# Mutating a nanobody against a DUF1934 protein from Apilactobacillus

The target was a DUF1934 domain-containing protein from Apilactobacillus, possibly a single domain of it, with the sequence: MHRSRNQQIKINLSTQIEQNSESNTFEFEVNGSIVEINDALYIRYNENNNASVPVTIKIPRNSEAIQLTRKAAGTHTKLFFNQGQVIPTKYLTPYGKIDIKVFTSHLEFKDESEKGSLSIDYIISDHHDILGRYKIRLQFAV

The starting binder was a nanobody (VHH) of 113 residues: DVQLVESGGGLVQPGGSLRLSCAASESISLFYIMAWYRQGPGEQRELVAVISFLGYTNYADSVKGRFTISRDNAKNMVYLLMSNLRPEDTAVYYCNRRGSDPWGQGTQVTVSS

Residues are numbered sequentially along each chain, without an antibody numbering scheme. The site consisted mainly of strands, with aromatic and aliphatic target residues (I17, F26, F28, Y91, I98, Y134) alongside polar and charged ones (Q19, N20, E22, N24, R70). Initially, the binder's CDR1 lay against target Q19 and Y91, CDR2 against F26 and R70, and CDR3 against N20 and E22. All structures and outcomes were computed, with each verdict resting on a predicted interface and none on an assay.

## G55->I, Y56->K and R98->V

Binder G55 grazed target R70, and Y56 rested on target L13, T15, F26 and F28. Binder R98 formed a salt bridge with target E22 and hydrogen-bonded to N20 and N24. The variant was predicted to be strongly affinity-lowering. It could not be placed reliably on the target. Losing an aromatic contact and a charge pair were both plausible causes, but the mutations could not be separated.

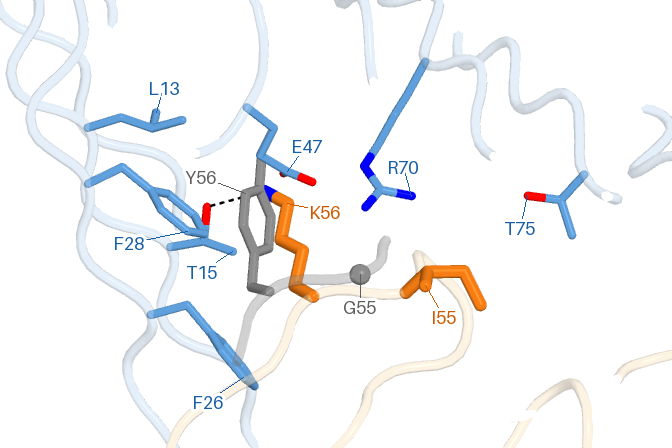
Y56->K and G55->I near target F26, F28 and R70, with old side chains gray, new ones orange and target residues blue. In every panel, a dashed line is a polar contact in that particular model; the description keeps to bonds found in a majority of the models.

## L30->S, S52->W and T57->I

Binder L30 lay against target Y91 and S52 against F26, which T57 only brushed. With these mutations in place, the target was predicted to be engaged far worse than by the starting design. No dependable pose emerged. Tryptophan may have been too bulky for the serine's space, although the other mutations could have contributed.

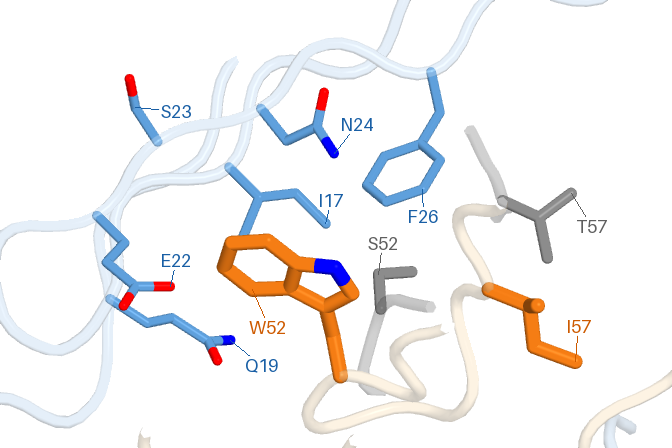
S52->W and T57->I with target I17, N24 and F26.

## Y32->F, I33->L and G55->M

Binder Y32 contacted target Q19, and G55 skimmed R70. Binder I33 sat against target I17, N24 and F26, with a backbone hydrogen bond to Q19. Here, predicted binding stayed about where it was, and the starting design was retained. L33 kept the isoleucine's contacts and also leaned on Q19, while F32 and M55 made only marginal contact. Leucine probably served because it preserved size and hydrophobicity.

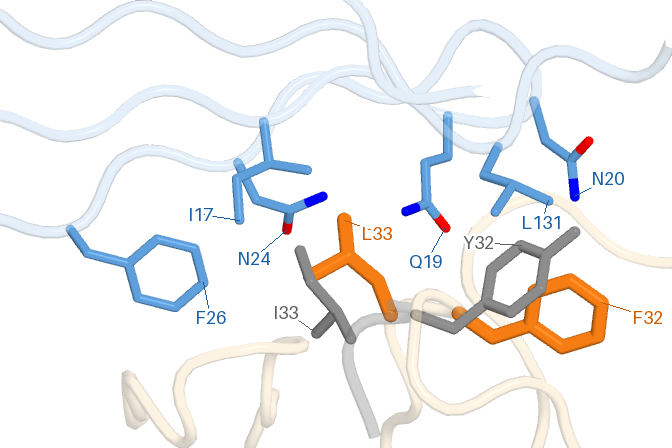
I33->L and Y32->F with target I17, Q19, N24 and F26.

## I33->S

This mutation changed only the binder isoleucine lying against target I17, N24 and F26. Computed affinity was far lower than for the starting design, and the complex could not be modelled with confidence. Serine could in principle still bond to target Q19 through its backbone, so the likely loss was the side chain bulk that filled this spot.

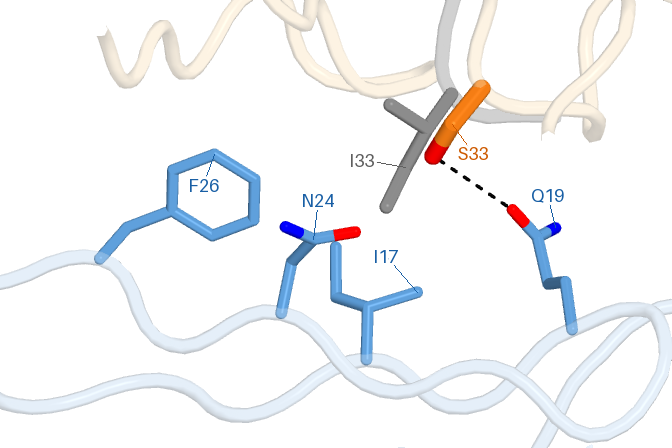
I33->S with target I17, Q19, N24 and F26.

## L30->H, S52->D and R98->N

Binder L30 touched target Y91, S52 touched F26, and R98 paired with E22. Together, the mutations pushed predicted binding sharply downward. The binder's position became uncertain. Aspartate would put a charge against an aromatic face, and asparagine could not form a salt bridge, but neither effect was isolated.

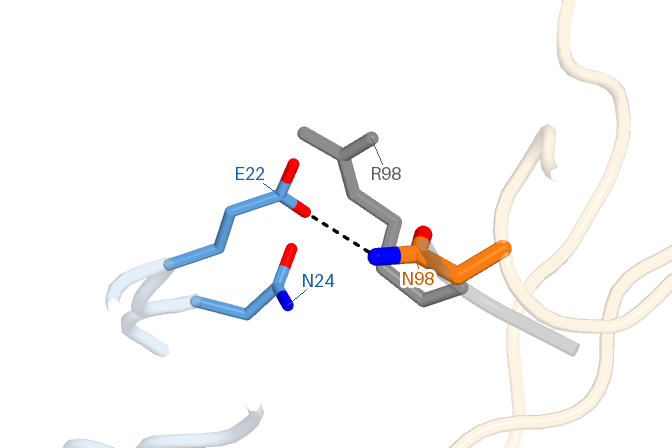
R98->N with target E22 and N24.

## L54->E

Binder L54 leaned on target R70 and hydrogen-bonded to it through the backbone. Upon mutation, the complex was predicted to form more readily, and E54 was carried forward into the best design so far.

The backbone bond remained, and the pose shifted. Binder F53 gained contact with target Y91 and framework A74 with Y95, while F31 and F53 lost interactions with target Y134. An acidic residue might suit the neighbourhood of R70, but no salt bridge appeared, so the benefit may have come from the repositioning.

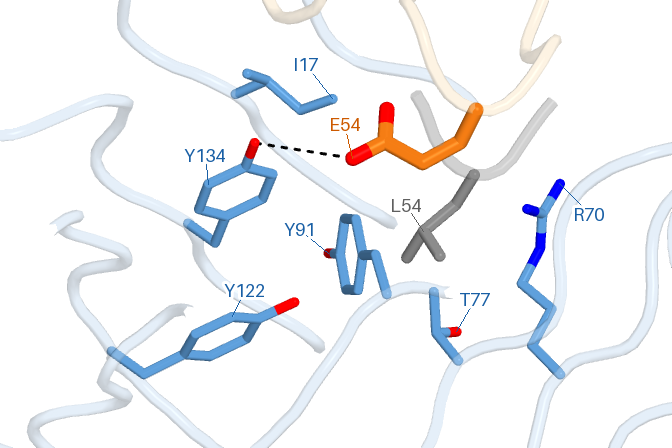
L54->E with target R70, Y91 and Y134.

## I33->P, S52->A and Y56->D

Binder I33 bonded to target Q19, and S52 met F26. In the shifted pose, binder Y56 contacted target T15, F26 and F28 and hydrogen-bonded to E47 and R70. The variant was classed as strongly affinity-lowering in the prediction, and it had no trustworthy pose. Proline lacks a backbone NH for hydrogen bonding, and aspartate would replace a ring with a negative charge near target E47. Either could have mattered.

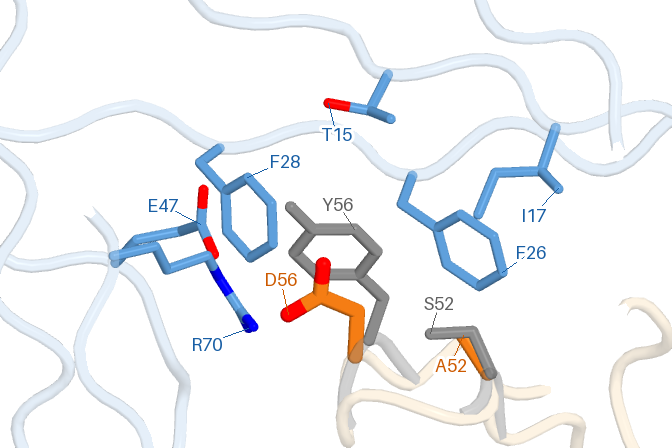
Y56->D and S52->A, laid onto the earlier design's pose, with target F26, F28, E47 and R70.

## S52->R

Binder S52 sat directly against target F26. With arginine in its place, modelled engagement was far worse than for the best design so far. No reliable arrangement of the complex was found. Because this mutation stood alone, it suggested that a long, charged side chain could not be accommodated here.

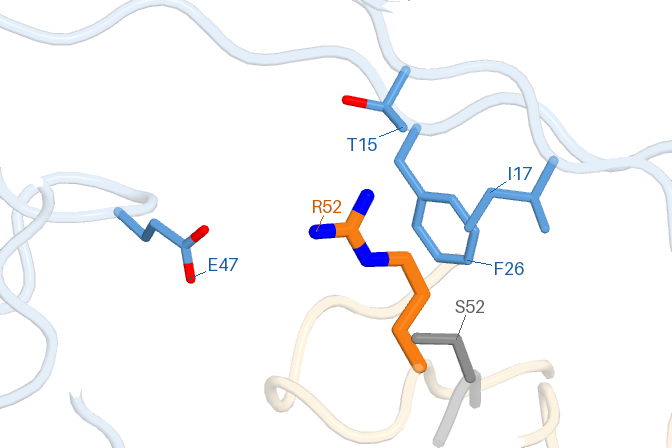
S52->R with target I17, F26 and E47.

## L30->K, I33->Q and R98->G

Binder L30 now rested on target I98, I33 lay against I17, N24 and F26, and binder R98 still paired with E22. Predicted binding became worse, and the variant was set aside.

K30 contacted target Y95. Q33 kept the isoleucine's contacts and added hydrogen bonds to target N24 and the backbone of I17, whereas G98 scarcely reached E22. The new bonds apparently did not offset the other changes, of which losing the arginine's interactions was the most conspicuous.

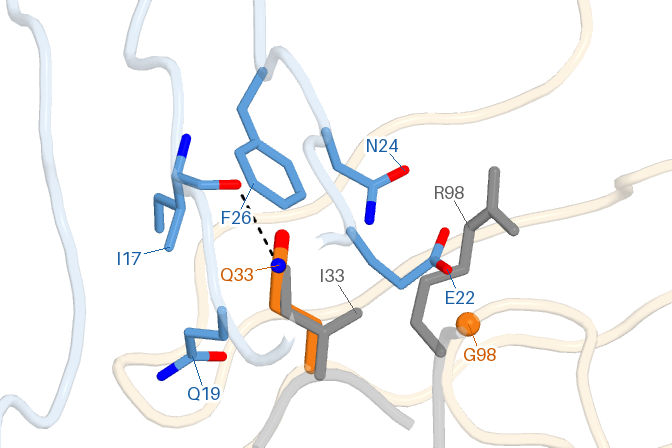
I33->Q and R98->G with target I17, Q19, E22, N24 and F26.

## L30->P, Y32->W and N58->F

Binder L30 lay on target I98, and Y32 grazed Q19. Binder N58 contacted target F26 and hydrogen-bonded to the backbone of T25. Computed affinity was higher, and all three mutations joined E54 in the best design so far.

F58 kept the contact with F26 but gave up the hydrogen bond, while P30 and W32 hardly touched the target. Elsewhere, binder R97 and S100 gained interactions with target N20, although I33 lost contact with F26 and Y56 with T15. Aromatic packing at position 58 or a reshaped CDR1 might have helped, but no mutation could be credited individually.

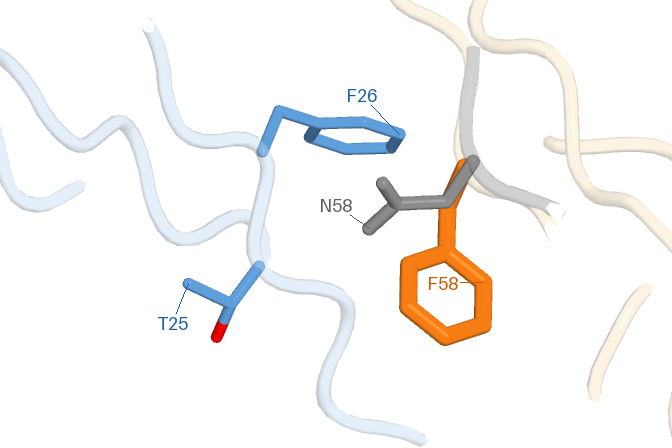
N58->F with target T25 and F26.

## W32->Q

Binder W32 made only glancing contact with target Q19. Replacing it pushed predicted binding downward, so tryptophan was kept. Q32 brushed target Q19 and N20, but binder R97, G99 and S100 lost their interactions with N20. The large ring may therefore have acted indirectly, helping to position CDR3.

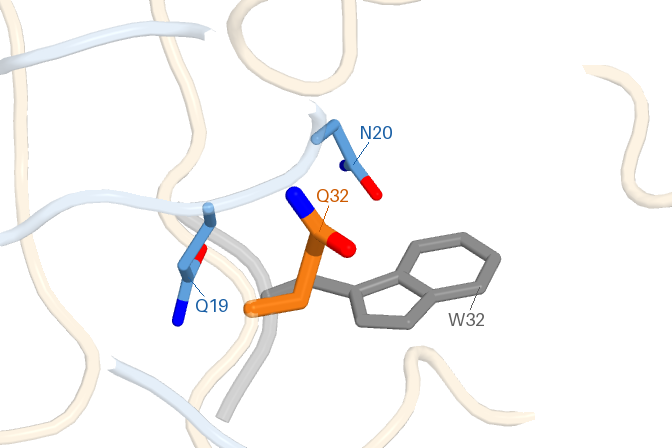
W32->Q with target Q19 and N20.

## G99->L

Binder G99 hydrogen-bonded to target N20 through its backbone. After mutation, the modelled complex formed far less readily. L99 lay against target E22, and the interactions of binder residues 97 to 100 with N20 disappeared. Glycine probably allowed a close approach or loop conformation that a side chain disturbed.

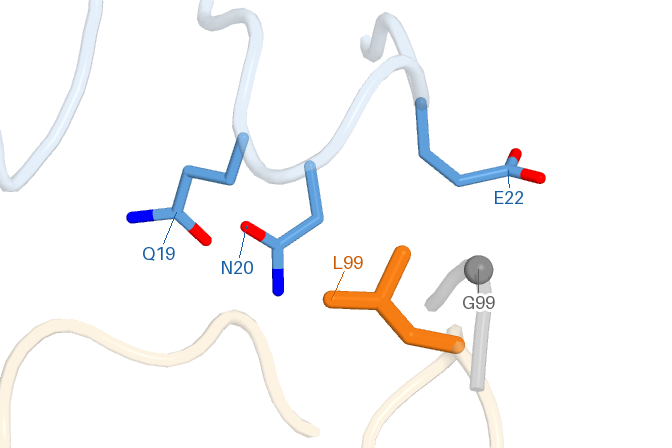
G99->L with target Q19, N20 and E22.

## P30->V, F31->Y and E54->Y

Binder P30 skimmed target I98. F31 nestled among target Y91, I98 and L131 with a backbone bond to Q19, and binder E54 hydrogen-bonded to R70 and Y134. The variant was predicted to be strongly affinity-lowering, and its placement was unreliable. A hydroxyl in the hydrophobic surroundings of position 31, or a ring at position 54, might have been responsible.

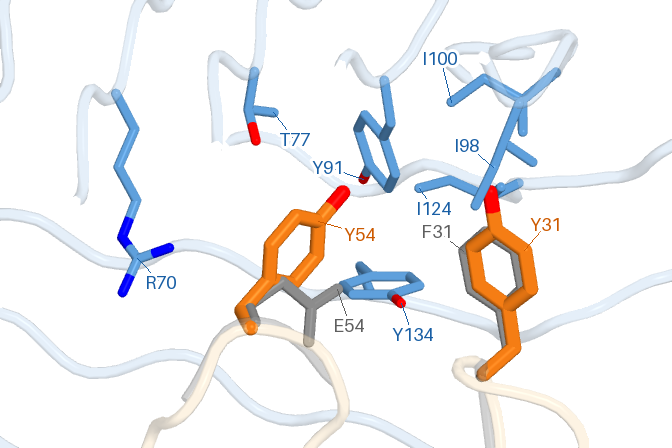
F31->Y and E54->Y, laid onto the earlier design's pose, with target R70, Y91, I98 and Y134.

## I33->L, S52->A and G99->D

Binder I33 contacted target I17, Q19 and N24, while S52 met F26 and G99 bonded to N20. With these mutations, the target was predicted to be engaged far worse than by the best design so far.

L33 kept the backbone bond to Q19, but A52 scarcely reached F26, and binder V50 lost contact with it. D99 placed a negative charge near target E22. Since leucine had been tolerated in an earlier combination, repulsion and looser packing around F26 were the likelier causes.

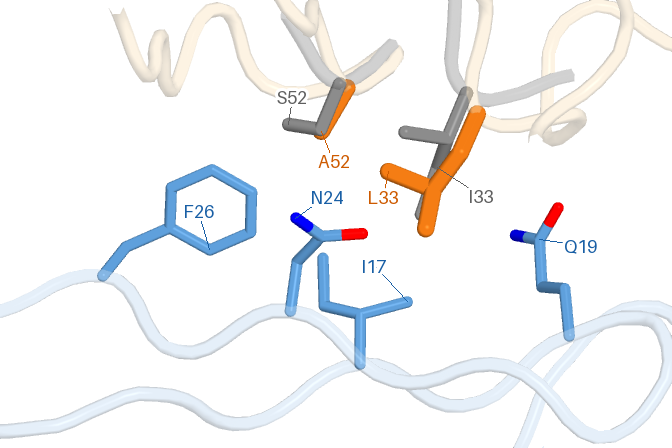
I33->L and S52->A with target I17, Q19, N24 and F26.

## S52->M

This mutation replaced the binder serine beside target F26 with a flexible, uncharged residue. Predicted binding became far worse, and no credible pose was obtained. With the arginine result, this pointed to limited room, since even a hydrophobic side chain was not accepted.

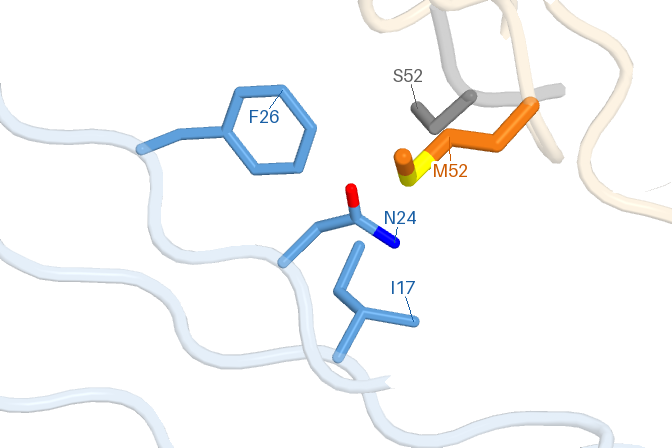
S52->M with target I17, N24 and F26.

## W32->Y, I33->L and E54->D

Binder W32 grazed target Q19, I33 lay against I17, Q19 and N24, and E54 bonded to R70 and Y134. Computed affinity was far lower than for the best design so far.

Y32 remained peripheral, and L33 kept its backbone bond. D54 gained a salt bridge to target R70 and bonded to Y91 in place of Y134. However, binder V50 and S52 lost contact with target F26, and F53 with Y91. The shorter acid may have drawn CDR2 out of position, though it was not tested alone.

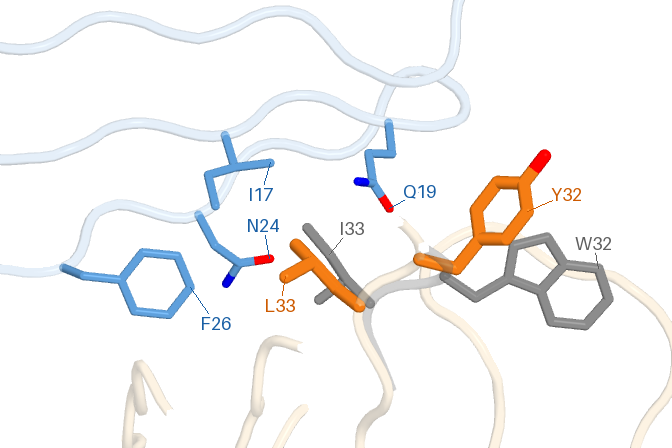
I33->L and W32->Y with target I17, Q19, N24 and F26.

## The resulting design

The best design overall carried L30->P, Y32->W, L54->E and N58->F. It was predicted to bind far better than the starting design, and its interface was modelled with confidence.

Its sequence was: DVQLVESGGGLVQPGGSLRLSCAASESISPFWIMAWYRQGPGEQRELVAVISFEGYTFYADSVKGRFTISRDNAKNMVYLLMSNLRPEDTAVYYCNRRGSDPWGQGTQVTVSS

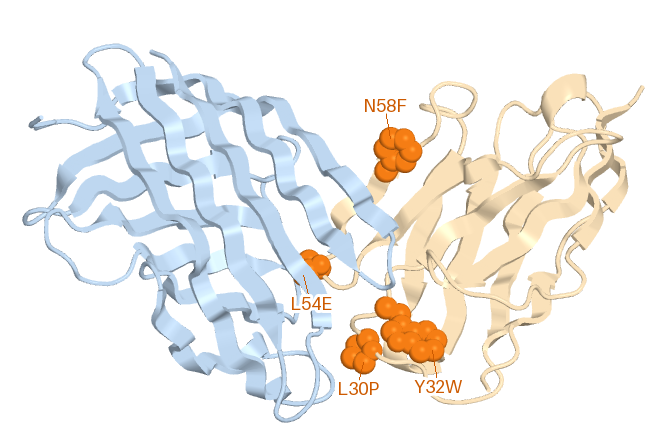
The final complex, with the target pale blue, the binder pale orange and side chains that differ from the start as orange spheres.

## What the target wants from a binder

The predictions favored hydrophobic cover for target F26, supplied by binder V50, Y56 and F58 around a small S52. Binder F31 and F53 provided aromatic contact with target Y91 and I98. Position 33 needed enough bulk to meet target I17 and N24, preferably isoleucine, together with a backbone bond to Q19. At position 54, near target R70 and Y134, glutamate was favored.

At the polar end of the site, the models favored keeping binder R98 paired with target E22 and G99 close to N20, with tryptophan at position 32 possibly supporting that loop.

They disfavored long side chains at binder position 52, serine at 33, glutamine at 32 and leucine at 99. Charged replacements for Y56, loss of R98 and an acid at 99 were also suspect, although tested only in combinations. New hydrogen bonds or salt bridges did not improve predicted binding in variants that also lost the packing on target F26 or the pairing with E22.